The target is a DUF6268 domain-containing protein from Marinifilum breve, and the sequence used here may cover just one domain.

Target sequence: MFSFMWKYKEKWSFNLGFPRFQIKYKVGKNTEIGTNLTMVGDNYTLSKTLYNEEKKMDNVRIMNMGGGLQLNQKLYKMINLKLSSGFTFNRRFDFLDDKDRIMKFDLDNDWFMKLGVSIGL

Starting design, a 63-residue minibinder: SKPYLMIFEDGEAEIIELKNREEDIEEVIKEALKSPEYEIQFPPKTNEVIIRFDGKTYFFFEN

The site consists mostly of β-strands. The binder's third strand pairs with the target backbone along M113, L115 and V117, while its second strand and the adjoining loop pair with target T45 and S47. Binder side chains also meet the target's hydrophobic Y44, I62, F93, F105 and F112, and its charged R91, D110 and K114.

All structures and binding effects here, however plausible, are computed rather than measured. Each step mutates the running best, which is initially the starting design.

## Step 1: E37→Q and I40→V

In the binder's third strand, E37 rests against target S118, and I40 makes a backbone hydrogen bond with target L115. Per the model, the pair probably leaves recognition of the target intact, and it is not kept. Both contacts persist. Strand pairing uses main-chain atoms, which may explain why these conservative mutations are tolerated.

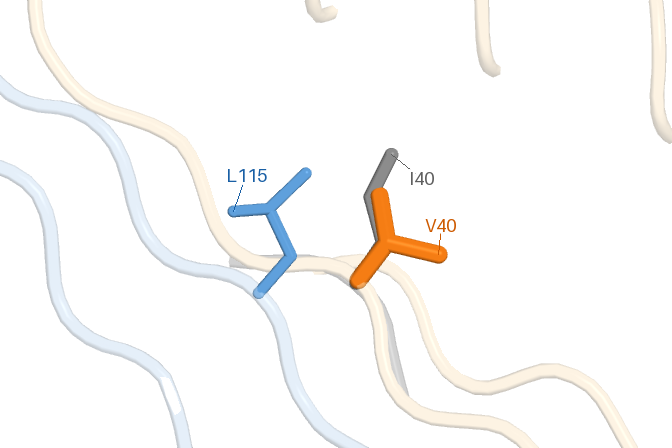
I40→V beside target L115, with the old side chain in gray, the new one in orange and the target in blue. Dashes in these pictures mark polar contacts in a single prediction; only those that persist from model to model count as bonds in the text.

## Step 2: F42→M

Further along that strand, binder F42 pairs with the backbone of target M113. Evaluated computationally, methionine neither helps nor hurts binding, so F42 stays. The backbone bond survives, suggesting that it does not depend on an aromatic ring.

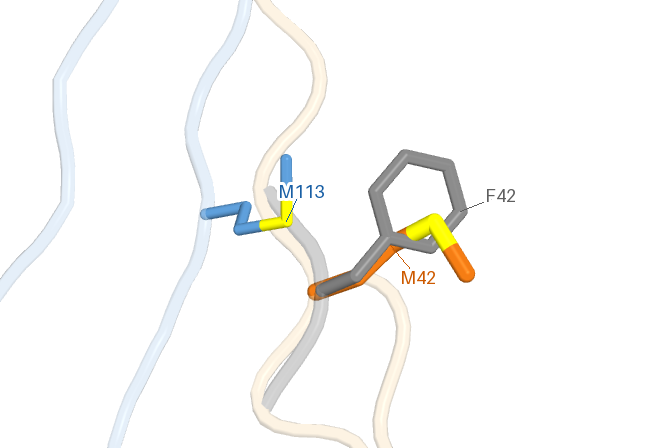
F42→M beside target M113.

## Step 3: A13→L

A13, in the binder's second strand, touches target Y44 and pairs with the backbone of T45 and S47. Leucine seems to hurt predicted binding and is dropped.

L13 keeps the pairing and reaches target L46 and V60, but an additional hydrogen bond from its backbone to S47 disappears. The larger side chain may crowd a junction that alanine fits. More contacts need not mean a better fit.

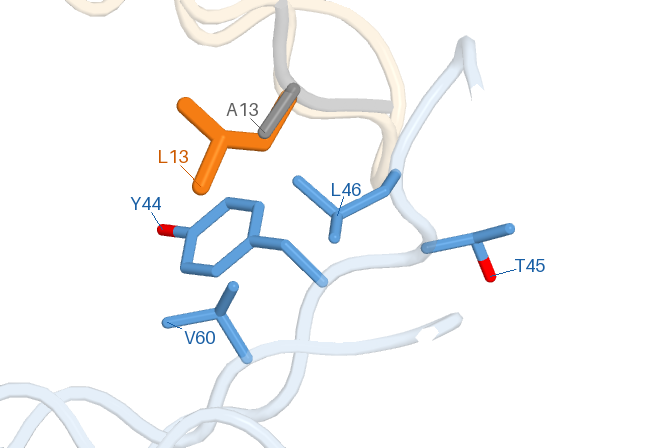
A13→L among target Y44, T45, L46 and V60.

## Step 4: E62→Q

E62, in the binder's fifth strand, only grazes target F105. The E62→Q variant is expected to bind about as well as the running best, which stands. Glutamine is equally peripheral, so the charge here probably matters little.

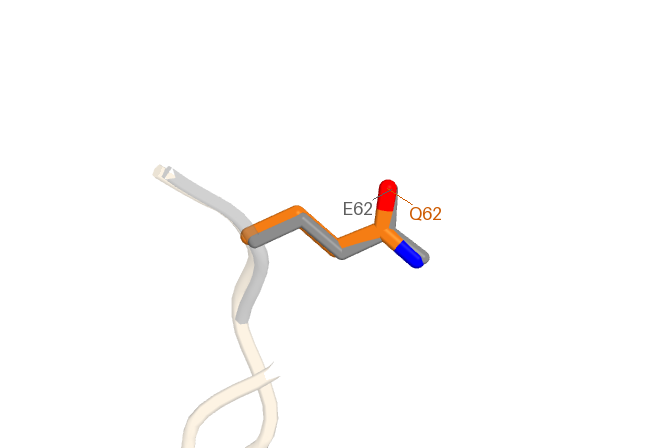
E62→Q, with no target residue close enough to draw.

## Step 5: Y38→A

Binder Y38, in the third strand, meets target V117 through both backbone bonding and side-chain packing. Per the model, alanine probably impairs recognition, so tyrosine stays. The backbone bond remains, but the packing is gone. The ring likely supports the paired strands by covering the hydrophobic valine, which a methyl group cannot reach.

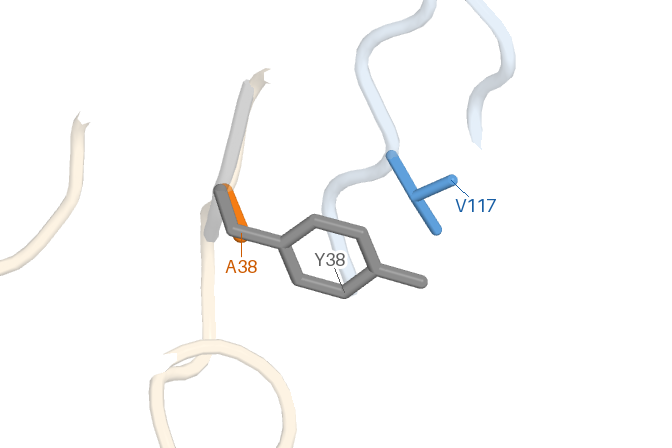
Y38→A beside target V117.

## Step 6: I15→D and E48→D

Binder I15, in the second strand, brushes target L50, while E48, in the fourth, forms a salt bridge with target R91. Together the mutations neither help nor hurt computed binding, and they are set aside. D15 remains marginal, and D48 still pairs with R91, so the shorter acid apparently has enough reach.

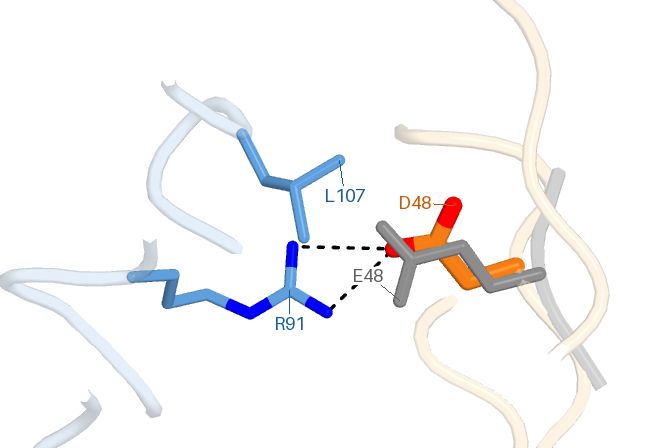
E48→D near target R91 and L107.

## Step 7: Q41→R and F61→Y

Binder Q41, in the third strand, lies against target F112 and K114. F61, in the fifth, touches target F93 and F105. In the prediction, the pair seems to hurt binding, and it is discarded.

R41 keeps both neighbors, whereas Y61 loses F105. A positive charge beside K114 could be unfavorable, as could a hydroxyl among hydrophobic rings, but neither mutation is tested alone.

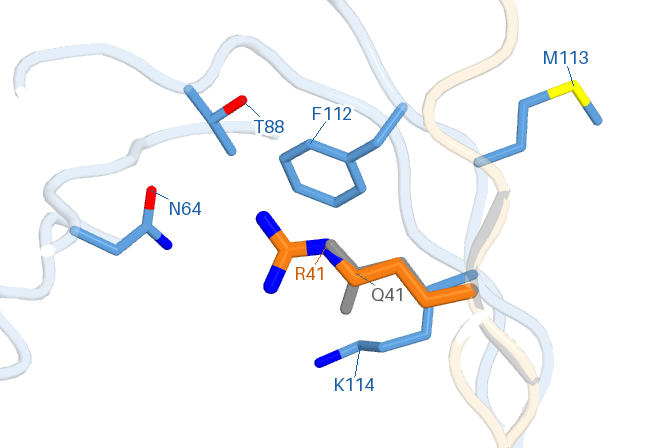
Q41→R with nearby target residues, including F112, M113 and K114.

## Step 8: E39→D

Binder E39, in the third strand, contacts target K114 and G116 and forms a salt bridge with the lysine. The E39→D variant is predicted to bind about as tightly as the running best, and it is not adopted. Aspartate still touches K114 but gives up the bridge and G116, suggesting that neither contributes much.

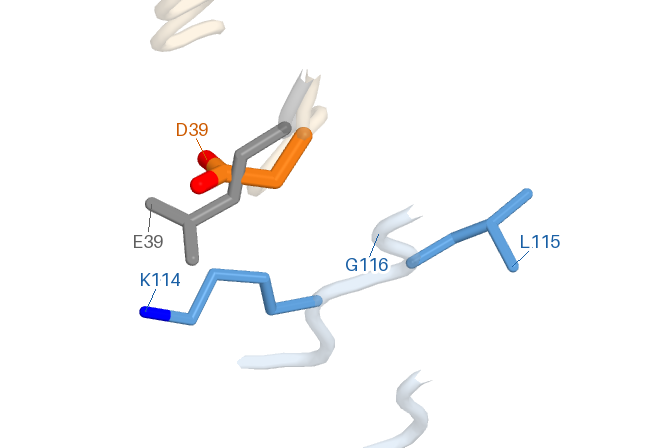
E39→D beside target K114, L115 and G116.

## Step 9: K45→R

K45, in a binder loop, rests on target D110 and hydrogen-bonds to it through its own backbone. According to the model, arginine probably leaves recognition unchanged, so lysine remains. R45 keeps those contacts and adds a hydrogen bond to the backbone of target N109, while binder E39 loses its salt bridge. Such polar interactions compete with water and may bring little net benefit.

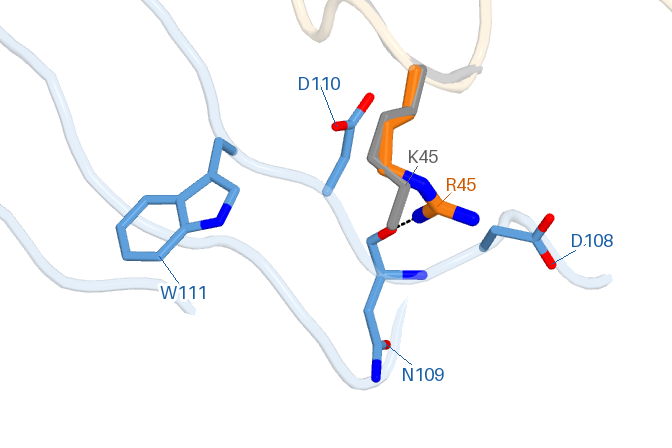
K45→R near target D108, N109, D110 and W111.

## Step 10: F8→M and F42→Y

F8, in the binder's first strand, sits against target Y44 and I62, while F42 pairs with target M113. On evaluation, the two mutations help predicted binding, and the variant becomes the running best.

Both positions keep their partners, and binder I15 now meets target L46, though it also does so in the unfavorable steps 3 and 7. Flexible methionine may fit the hydrophobic patch better, but the contacts neither explain the gain nor assign it to one mutation.

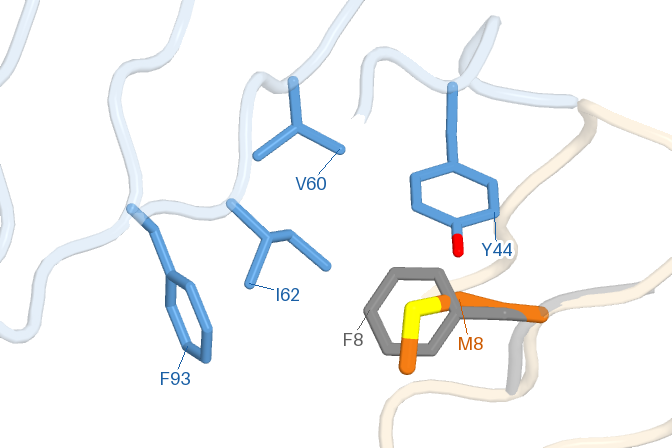
F8→M among target Y44, V60, I62 and F93.

## Step 11: P43→F

P43 ends the binder's third strand and touches target D110. Phenylalanine appears to help modelled binding, and it is carried forward with M8 and Y42.

F43 keeps D110 and extends to target R91 and F112, although binder E39 loses its packing against K114. The ring probably fills space that proline leaves open, and an aromatic face suits both a neighboring phenylalanine and arginine's flat, charged group.

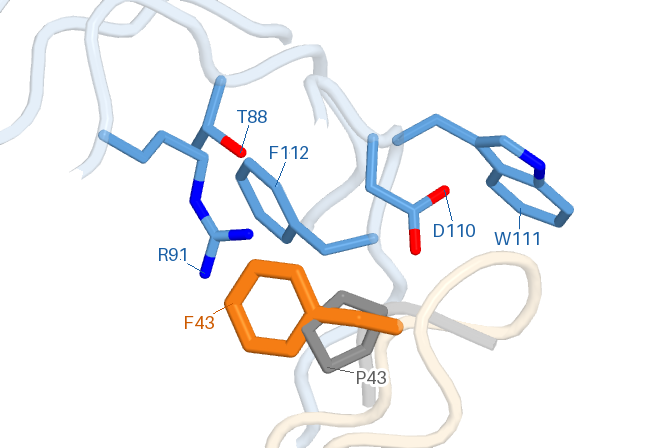
P43→F with nearby target residues, including R91, D110 and F112.

## Step 12: E37→S

Binder E37 still lies against target S118. The E37→S variant is expected to match the running best in binding, and it is not kept. Serine maintains the contact, so a long acidic side chain seems unnecessary. Binder P44 loses touch with target W111 without evident cost.

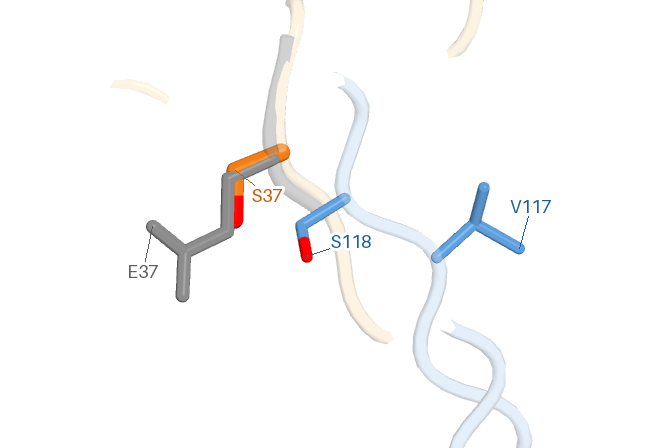
E37→S beside target V117 and S118.

## Step 13: N63→K

N63, the binder's last residue, leans on target F105. Per the model, lysine probably preserves recognition without improving it, so asparagine stays. K63 makes the same contact, and the chain end likely leaves room for its charge to face water.

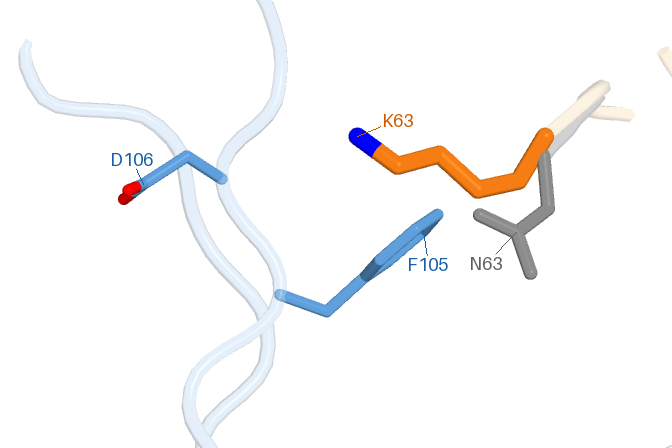
N63→K near target F105 and D106.

## Step 14: E14→R

E14, in the binder's second strand, has only a glancing contact with target S47. Reversing its charge neither helps nor hurts computed binding, and the running best stands. R14 also stays at the fringe, which may explain the tolerance. Binder A13 loses its additional bond to S47, and I15 parts from target L46. Losing that bond is therefore unlikely to explain step 3 by itself.

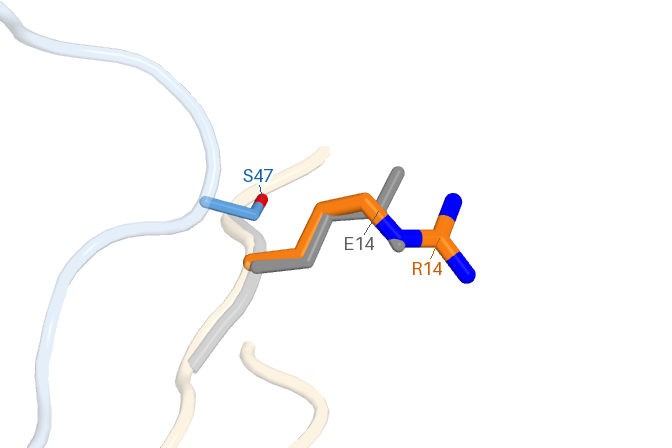
E14→R beside target S47.

## Step 15: E37→L

Here binder E37, the neighbor of target S118, gives way to a hydrophobic residue. The mutation seems not to matter for predicted binding and is left behind. Leucine touches S118 just as glutamate, glutamine and serine do, suggesting little chemical preference at this position.

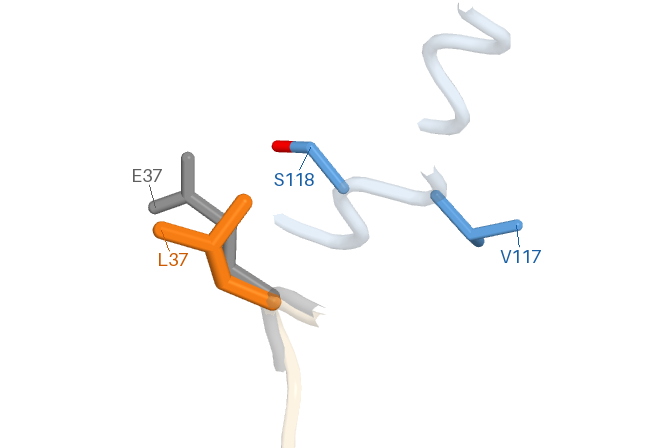
E37→L beside target V117 and S118.

## Step 16: F59→Y

F59, in the binder's fifth strand, lies against target F93. The F59→Y variant is predicted to bind more tightly than the running best, and it takes its place.

The ring keeps F93, while the added hydroxyl hydrogen-bonds to target R91. Binder M6 also gains contact with target V60. The benefit likely comes from giving the hydroxyl a partner without sacrificing packing. By contrast, Y61 in step 7 gains no hydrogen bond to the target.

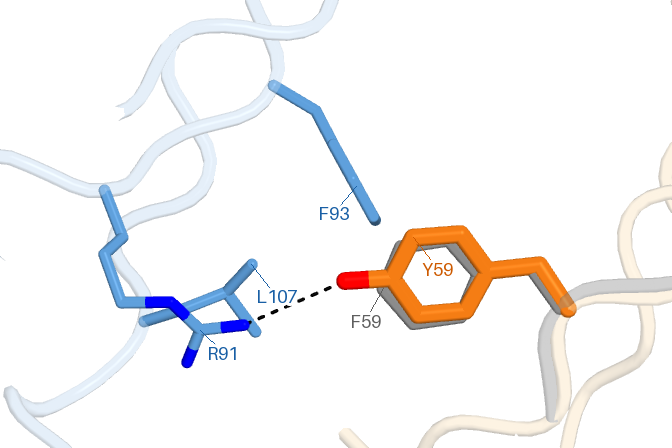
F59→Y among target R91, F93 and L107.

## The final design

The overall best carries F8→M, F42→Y, P43→F and F59→Y. Its predicted binding is far better than that of the starting design, and its interface is modelled with confidence.

Final sequence: SKPYLMIMEDGEAEIIELKNREEDIEEVIKEALKSPEYEIQYFPKTNEVIIRFDGKTYYFFEN

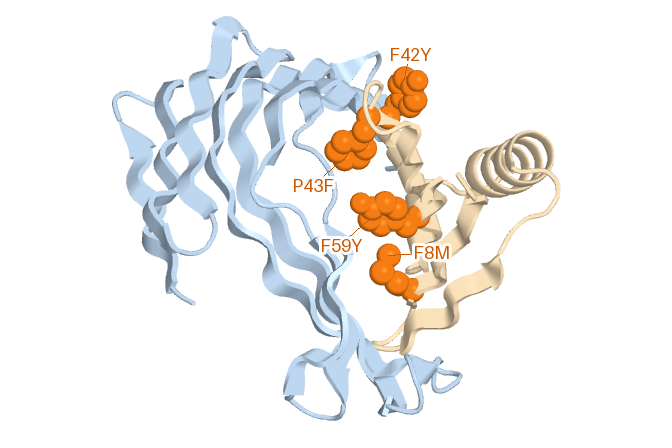
The final complex, with the target in pale blue, the binder in pale orange and the mutated side chains as orange spheres.

## What this target wants

The predictions favor a binder that pairs with two stretches of target backbone: binder G11 and A13 with T45 and S47, and binder positions 36, 38, 40 and 42 with I119, V117, L115 and M113. On that framework, they favor a small residue at 13 and aromatic side chains at 38, 43 and 59. Y38 covers target V117, F43 meets target R91 and F112, and Y59 combines packing on target F93 with a hydrogen bond to R91. M8 and Y42 are favored as a pair.

Binder positions 14, 37, 39, 45, 62 and 63 tolerate the mutations tried without predicted gain, and either acid at 48 reaches target R91. The predictions argue against bulk like leucine's at 13, against stripping the ring from 38, and against combining arginine at 41 with tyrosine at 61.